# Designing a minibinder against bacterial cysteine dioxygenase

A tryptophan on a strand of bacterial cysteine dioxygenase, with a proline, a lysine and a tyrosine nearby, marks the site where this 63-residue minibinder is modelled. Every structure and binding outcome here comes from computation, and none from measurement.

Target sequence: MEVAESITSLNVLIERLEESDPADFPSILKQMDIDPSDFDKFKTWKEDDYTRNCIVRSKNFELILLCWNQGNKTPIHSHDGQKCWVYQVEGIVDEVRYQKDENENLAVVHKQSLSPGSLTYMDDRMGYHTLENHSNGRASTLHLYMLPIEHCEYFCEEEGDFKEKKLTYDTQSGH

Starting binder sequence: RRGNRMYKLVFFVAPFYGDEVSVSLMDKDLDTGIEYRLKSIFVPANEKDIEEAKEKLIEWAKQ

Predicted complex (target, then binder):
């Protein structure tokens, strides 16, 4: 068992990621215990949808802050082959995980509530999920993609099938 | 136990990256099926390390 120092600020996290080989990102991310206030300058809010706020976009990784008003949610989606870690910054976001069953229907396989400090990982082995803020307050989550994500596959309820969606930022910082 | 709601402690094992998994002790709301994470340990993805992590989580919960 290895004892590692905590990373308690966003700037230090960014420095560590920029200095490191992508193979070391999981170890770095496990060290996070970042003060939620470090994210305040990146937060934006929409009433009818969550926001995607780019903190860093580089060749090796992308850090995005997602901000959730009450009721904001994603469709059921996958991550286009990308490796993604989600760190709960503030508030509560609920995750439901799905996999296709033997009849090609989406079946719920797990439900969990994510509280501040939680770190979860997703890639295509794990199927699909939704994220939703069912709480009475605002929430925010930090997402790291090992390479920038440009599209995702989502389930379109209107058509009853999966479609591809291009992902864009609501805001983007210089770094 | 909040009011009349029933909860059960369960384990949730999920891939983390490469050959690692997270092993989490969860408090599961039996009415909704929603699990609330209490504590996680990251270990190599094999039966021995996963079972050891579960034992550590049980000991943690007794404190």
């Amino acid at each position: 068992m290895e004892v590692a120092e905590s990373i308690t600020s966003l700037n230090v996290l960014i420095e560590r990621l920029e200095e490191s080989d992508p193979a070391d990102f999981p170890s770095i991310l496990k060290q996070m215990d970042i003060d939620p206030s470090d994210f305040d300058k990146f937060k934006t809010w929409k009433e009818d949808d969550y926001t995607r706020n780019c903190i860093v976009r580089s060749k090796n990784f992308e850090l995005i802050l997602l901000c959730w008003n009450q009721g904001n949610k994603t469709p059921i989606h996958s991550h286009d082959g990308q490796k993604c870690w989600v760190y709960q910054v503030e508030g509560i976001v609920d995750e439901v995980r799905y996999q296709k069953d033997e009849n090609e229907n989406l079946a719920v396989v797990h439900k969990q509530s994510l509280s501040p400090g939680s770190l979860t990982y997703m890639d295509d082995r794990m199927g699909y999920h939704t994220l939703e803020n069912h709480s009475n307050g605002r929430a925010s989550t930090l997402h790291l993609y090992m390479l920038p994500i440009e599209h995702c596959e989502y389930f379109c309820e209107e058509e009853g099938d999966f479609k591809e969606k291009k992902l864009t930022y609501d805001t983007q910082s210089g770094h | 136990r909040r009011g009349n709601r029933m909860y059960k402690l369960v384990f949730f094992v999920a891939p983390f990256y490469g050959d690692e998994v997270s092993v989490s002790l969860m408090d599961k709301d039996l009415d909704t099926g929603i699990e609330y994470r209490l504590k996680s340990i990251f270990v190599p993805a094999n039966e021995k390390d996963i079972e050891e992590a579960k034992e550590k989580l049980i000991e943690w919960a007794k404190q």

That tryptophan is target W85, and the binder's first strand lays F16 and Y17 against it. The binder's second strand reaches target K30, while its third pairs with target strand residues H110 to S113. Each design is built on and compared with the baseline, the best design so far. Residues belong to the binder unless identified as the target's.

## The tryptophan patch and the paired strands

Problem 1. Is A14E+F16Y expected to increase the binder's affinity for the target?

Solution. Yes, an increase is expected. On the first strand, A14 only grazes target R97, whereas the longer, negative E14 forms a salt bridge with it. Y16 keeps the ring's packing against target P26, K30, W85 and Y121, gives up target L119, and adds hydrogen bonds to target W85 and the target P26 backbone. Its own backbone also bonds to target R125. Either edit could supply the gain, and both enter the baseline.

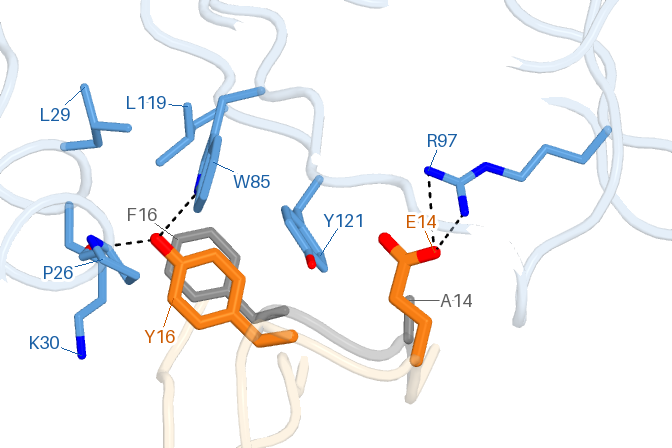
A14E+F16Y is shown with old side chains in gray, new ones in orange, and target residues including P26, W85 and R97 in blue. In every panel, a dashed line is a polar contact in that particular model; some don't hold up in repeat predictions, and the text doesn't count them.

Problem 2. True or false: with Y16H+Y17L, the binder is predicted to bind less well than the baseline.

Solution. True, predicted binding is far weaker, and the binder can no longer be placed reliably. In the baseline, Y17 lies against target P26, K83, W85, Y121 and M146, beside the hydrogen-bonded Y16. Histidine and leucine probably cover this broad patch poorly, though their effects cannot be separated.

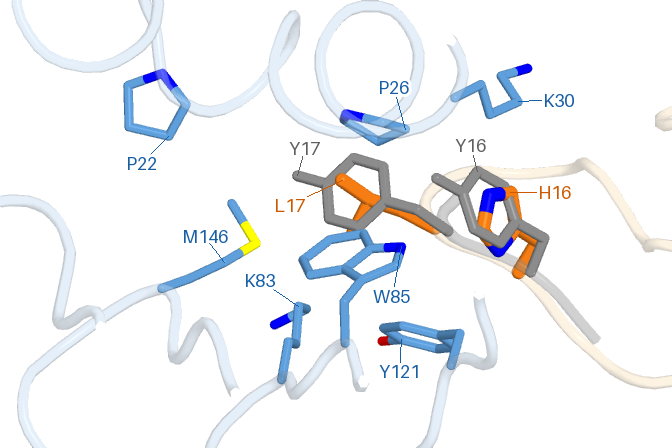
Y16H+Y17L is shown with target P26, K83, W85 and Y121.

Problem 3. Is the I58R design predicted to be the better binder here?

Solution. No, it is predicted to be comparable. Position 58 is on the binder's helix, where neither isoleucine nor arginine makes lasting contact with the target. The baseline keeps I58.

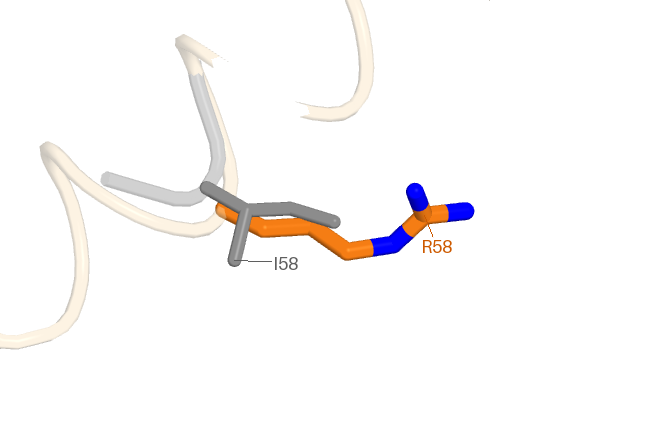
I58R is shown with no target residue near enough to draw.

Problem 4. What is E35F likely to do to binding?

Solution. It is likely to diminish it greatly. On the third strand, E35 rests against target H110 and hydrogen bonds to it. Phenylalanine keeps the backbone pairing with target K111 and S113 and contacts target H110 and Q112, but cannot make the side-chain bond. Y17 also loses target Y121, and I34 loses target S113, suggesting that the ring disturbs how the whole binder sits.

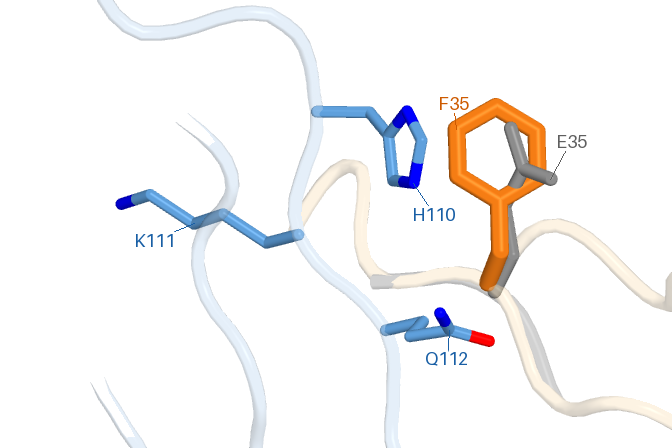
E35F appears beside target H110, K111 and Q112.

Problem 5. Is I34M+R37H+Q63H expected to increase affinity?

Solution. No; little change is expected. On the third strand, M34 adds target D94 to isoleucine's contacts with target K111, Q112 and S113. H37 trades arginine's hydrogen bond to target Q112 for backbone pairing with target S113 and packing against target S118. The terminal position 63 has no steady partner either way. The new contacts bring no net gain, so the baseline stands.

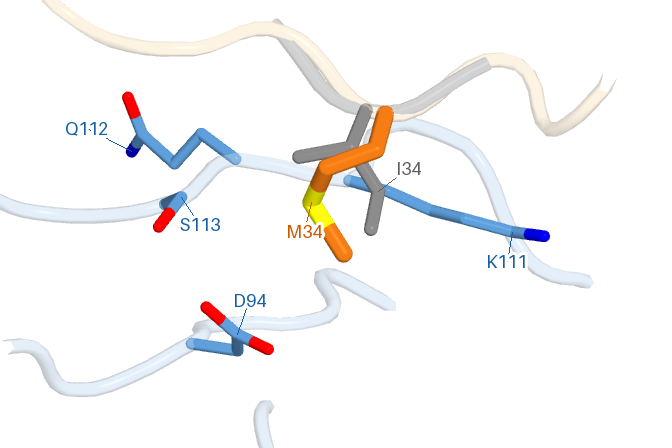
I34M is drawn with target D94, K111, Q112 and S113.

Problem 6. True or false: with Y16W, the binder is no longer predicted to bind as well as the baseline.

Solution. True, it is predicted to bind less well. The larger ring picks up target L119 and T120 but leaves target P26, and tyrosine's hydrogen bonds to target P26 and W85 disappear. E35 also loses its bond to target H110. A well-placed hydroxyl appears to be worth more here than extra ring surface.

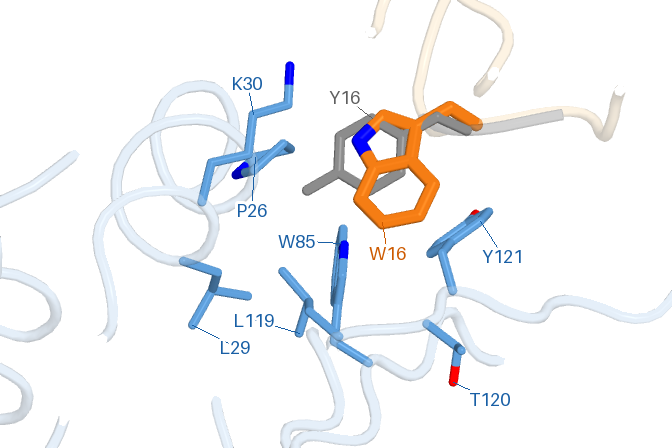
Y16W is shown among target P26, K30, W85, L119, T120 and Y121.

## Around target K30 and H110, and away from the contact surface

Problem 7. Is the E20Y design predicted to be the better binder?

Solution. No, it is predicted to be worse. E20, on the second strand, forms a salt bridge with target K30, while tyrosine finds no stable partner. Losing that polar link to the lysine is the likely cost.

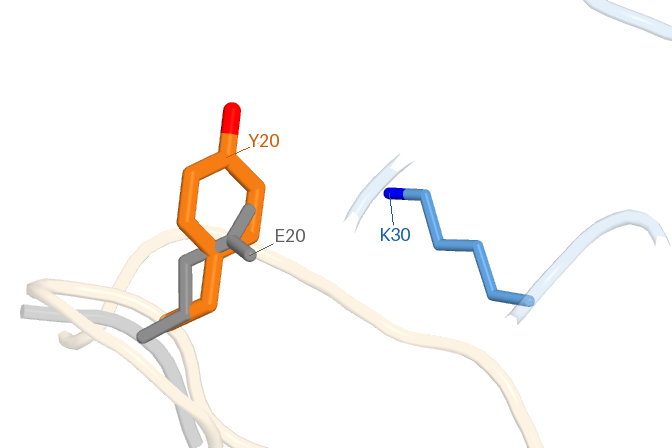
E20Y is drawn with target K30.

Problem 8. What is W60E likely to do to binding?

Solution. Likely nothing. Exchanging a large aromatic for an acid is chemically drastic, but neither residue engages the target steadily from this helix position. The baseline keeps W60.

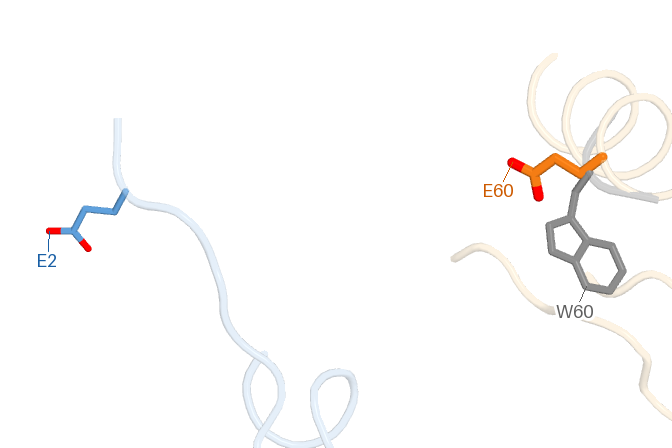
W60E is shown with target E2.

Problem 9. Is Y17N+E35R+Y36F expected to increase affinity?

Solution. No; a large decrease is expected, with no dependable model of the complex. N17 removes a ring from the target W85 patch, R35 reverses the charge beside target H110, and F36 drops the hydroxyl from a ring resting on target S113. The first two look more disruptive, but this design isolates none of them.

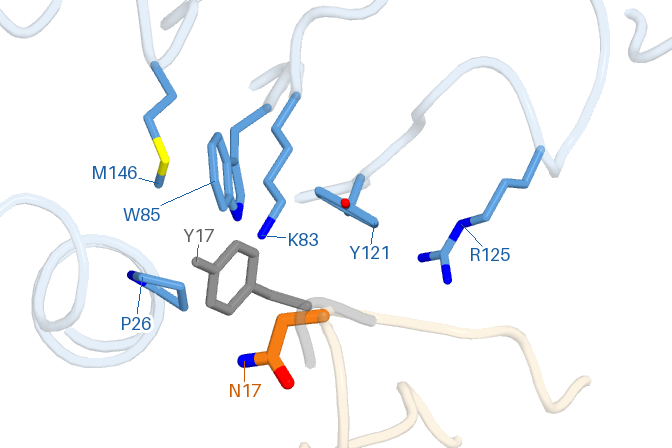
Y17N appears with target P26, K83, W85, Y121 and M146.

Problem 10. True or false: with F12V+T32Y+E35L, predicted binding falls below the baseline's.

Solution. True, predicted binding falls far below it. On the first strand, valine loses F12's contact with target H110. In the loop, Y32 loses the backbone hydrogen bond to target K111. L35 preserves the strand pairing and touches target H110 and Q112, but has no polar tip. Altering both partners of the target histidine at once may compound the damage.

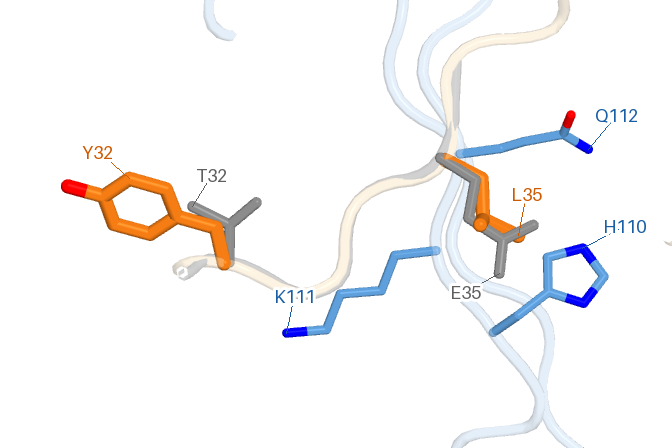
T32Y and E35L are shown with target H110, K111 and Q112.

Problem 11. Is the G18Y+E20L design predicted to be the better binder?

Solution. No, it is predicted to be far worse. Loop position 18 only brushes target R125 as either residue, while L20 forfeits the salt bridge to target K30. Y16 also loses its packing with target K30, and Y17 with target Y121. Replacing a flexible glycine may distort the loop, but that cannot be separated from losing the acid.

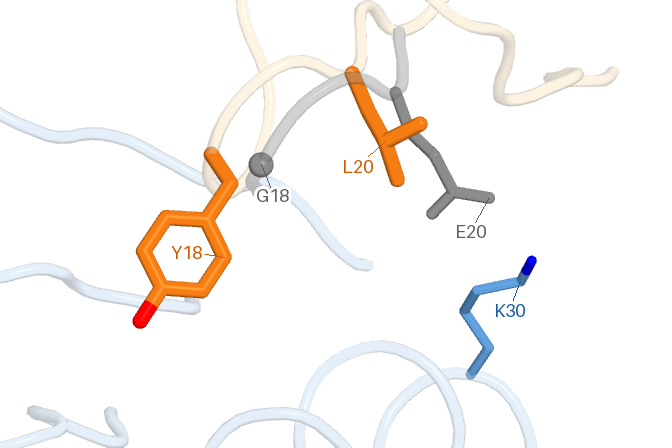
G18Y+E20L is drawn with target K30.

Problem 12. What is G33D+E35L+F42L likely to do to binding?

Solution. It is likely to diminish it sharply. All three edits lie on the third strand. D33, like glycine, hardly reaches target K111, and L35 again keeps the backbone pairing without the bond to target H110. L42 still contacts target K30, as phenylalanine does, but E20's salt bridge to that lysine disappears. The loss may therefore arise in both regions.

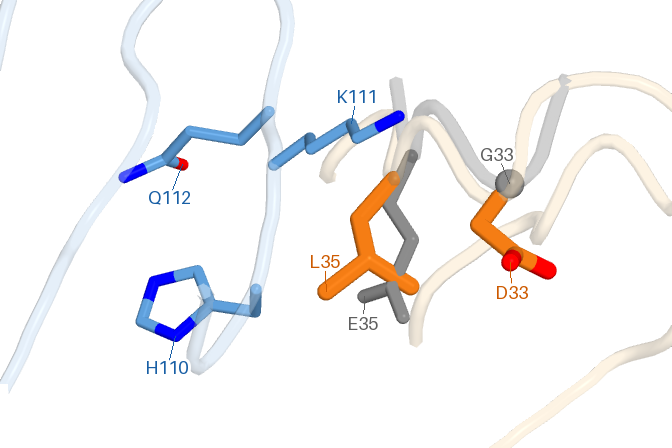
G33D and E35L appear with target H110, K111 and Q112.

Problem 13. Is P15L+E20Q expected to increase affinity?

Solution. No; essentially no change is expected, and the baseline stays. On the first strand, leucine covers target R125 and M126 as proline does. Q20 replaces the salt bridge to target K30 with a hydrogen bond. Set beside tyrosine and leucine at position 20, this suggests that a polar link matters more than the charge itself.

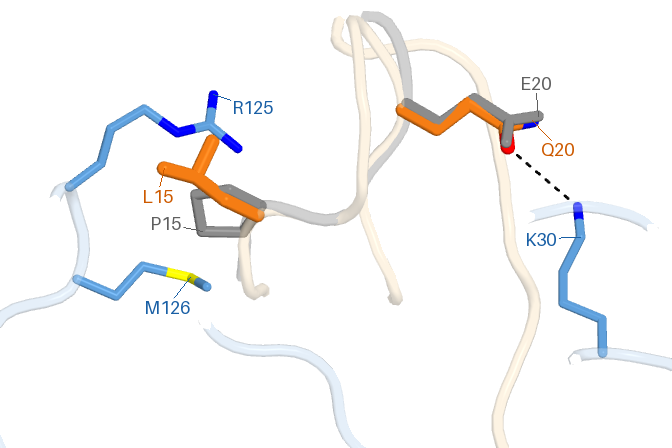
P15L+E20Q is shown with target K30, R125 and M126.

## Along the binder's first and third strands

Problem 14. True or false: with F12I+Y17L+E35G, the binder is predicted to bind less well than the baseline.

Solution. True, it is predicted to bind far less well, and no trustworthy placement emerges. The edits remove a ring from target H110, another from the target W85 patch, and the whole side chain at position 35. Glycine also tends to destabilize strands, so several causes are plausible.

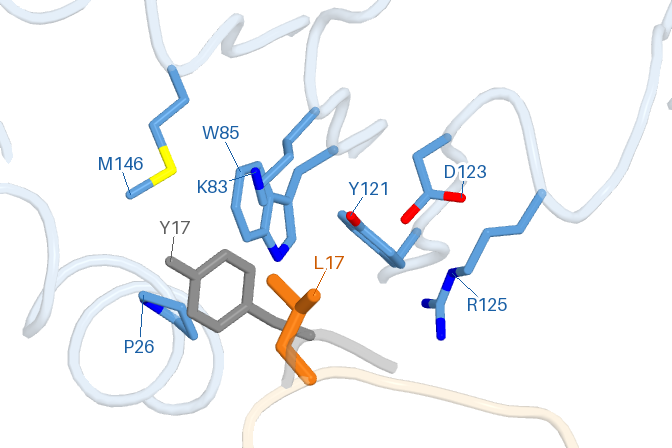
Y17L is drawn with target P26, K83, W85, Y121 and M146.

Problem 15. Is the I34W+R37L+I58R design predicted to be the better binder?

Solution. Yes, it is predicted to be better, and all three edits join the baseline. W34 leaves target S113 but spreads across target D94, E95 and V96 as well as K111 and Q112. L37 gives up the bond to target Q112, makes backbone hydrogen bonds to target S113 and S115, and rests against target S118. R58 still has no steady partner. Elsewhere, F42 gains target L119, and E35 loses its hydrogen bond to target H110, so that bond alone is unlikely to explain glutamate's value.

The broad tryptophan ring is a plausible contributor, since I58R alone is neutral and H37 makes some of L37's contacts in a design with no gain. Still, nothing separates W34 from L37.

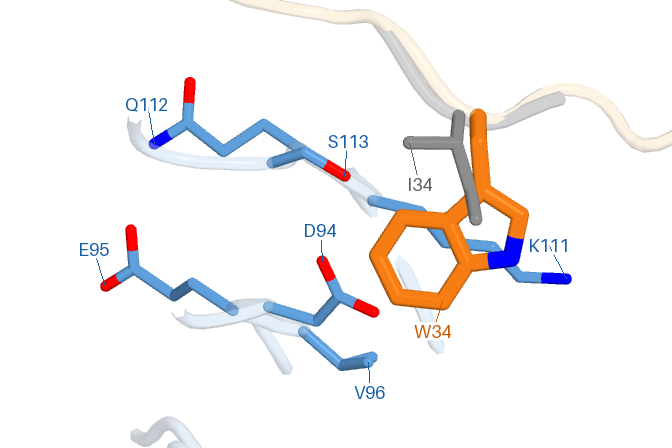
I34W is shown with target D94, E95, V96, K111, Q112 and S113.

Problem 16. What is F12I likely to do to binding?

Solution. It is likely to diminish it. Phenylalanine lies against target H110, which isoleucine scarcely reaches. With the edit now isolated, the natural inference is that a flat ring meets this histidine better than a shorter, branched side chain.

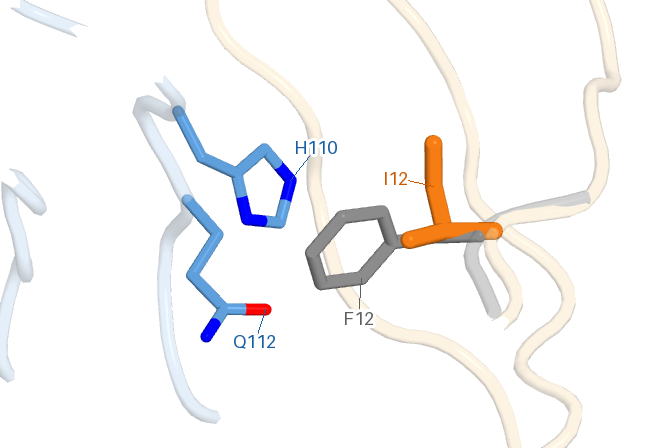
F12I appears with target H110 and Q112.

Problem 17. Is Y16Q+T32D+Y36T expected to increase affinity?

Solution. No; a decrease is expected. Of tyrosine's contacts, Q16 retains only packing with target Y121 and the backbone bond to target R125. T36 nearly lets go of target S113, and P15 loses target M126. D32 makes a backbone hydrogen bond to target K111, which T32 only skims in this baseline, but that apparently cannot offset removing the rings.

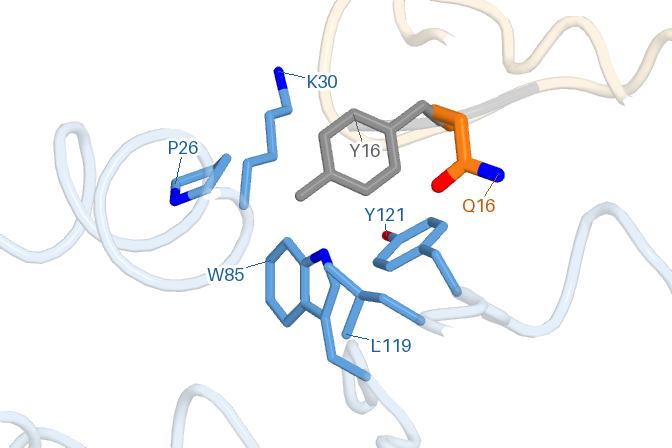
Y16Q is drawn among target P26, K30, W85, L119 and Y121.

Problem 18. True or false: with Y7R, the binder is no longer predicted to bind as well as the baseline.

Solution. False; it is predicted to bind better, and R7 enters the baseline. Neither residue at this first-strand position holds a contact with the target. T32 regains its backbone bond to target K111, but the contacts do not explain how the edit helps.

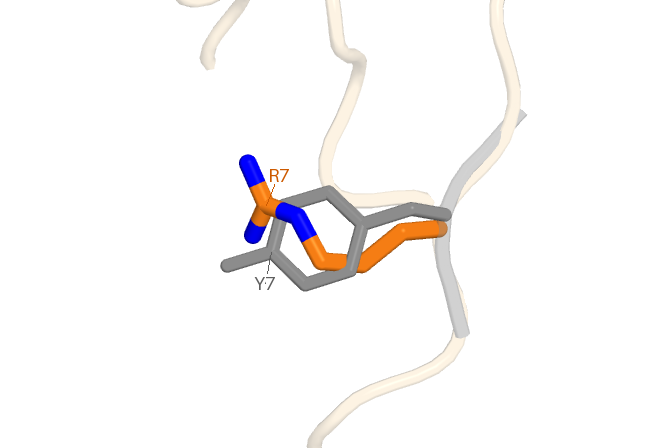
Y7R is shown without target residues, as none lies close enough.

Problem 19. Is the F12I+Y17K+F42R design predicted to be the better binder?

Solution. No, it is predicted to be far worse, and its position on the target becomes uncertain. F12I is already unfavorable alone. K17 replaces a ring beside target K83, and R42 replaces one against target K30 and L119. Lost packing and repulsion from those target lysines could both contribute.

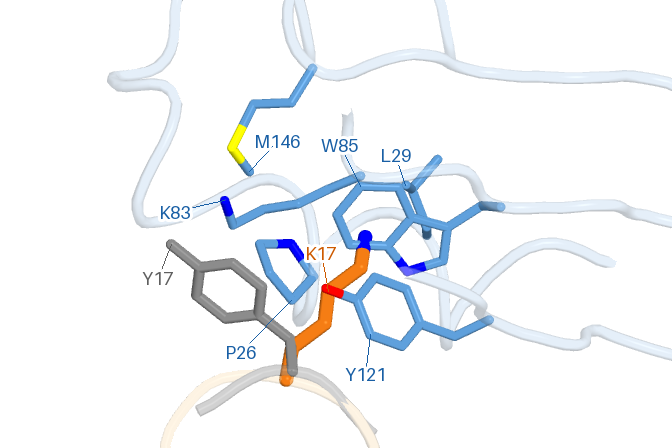
Y17K is overlaid on the baseline's pose, with target P26, K83, W85, Y121 and M146.

## The whole interface

The best design comes from Problem 18 and carries Y7R+A14E+F16Y+I34W+R37L+I58R. It is predicted to bind far better than the starting design, with a confidently modelled interface.

Final binder sequence: RRGNRMRKLVFFVEPYYGDEVSVSLMDKDLDTGWEYLLKSIFVPANEKDIEEAKEKLREWAKQ

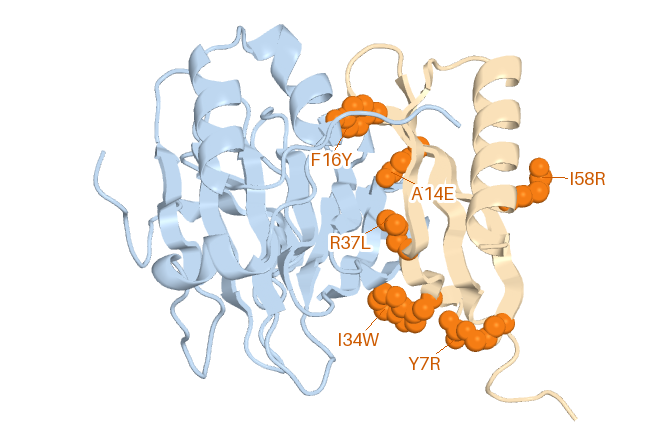
The final complex shows the target in pale blue and the binder in pale orange, with side chains that differ from the start as orange spheres.

Around target W85, the predictions favor tyrosines at binder positions 16 and 17, the first for packing and hydrogen bonds and the second for broad packing. Every design replacing Y17 loses its reliable placement, although each includes other edits. Target K30 is best met by glutamate or apparently glutamine at 20, with F42 alongside, and target R97 pairs with glutamate at 14.

Along the paired strands, the predictions favor backbone hydrogen bonds from positions 35 and 37, tryptophan at 34 together with leucine at 37, and both F12 and E35 beside target H110. They disfavor shrinking the interface rings, enlarging Y16 to tryptophan, placing hydrophobic residues at 20 or 35, and probably adding positive charge near target K30 and K83. Helix positions 58 and 60 tolerate the charged residues tried, while arginine at 7 is favored for reasons the contacts leave open.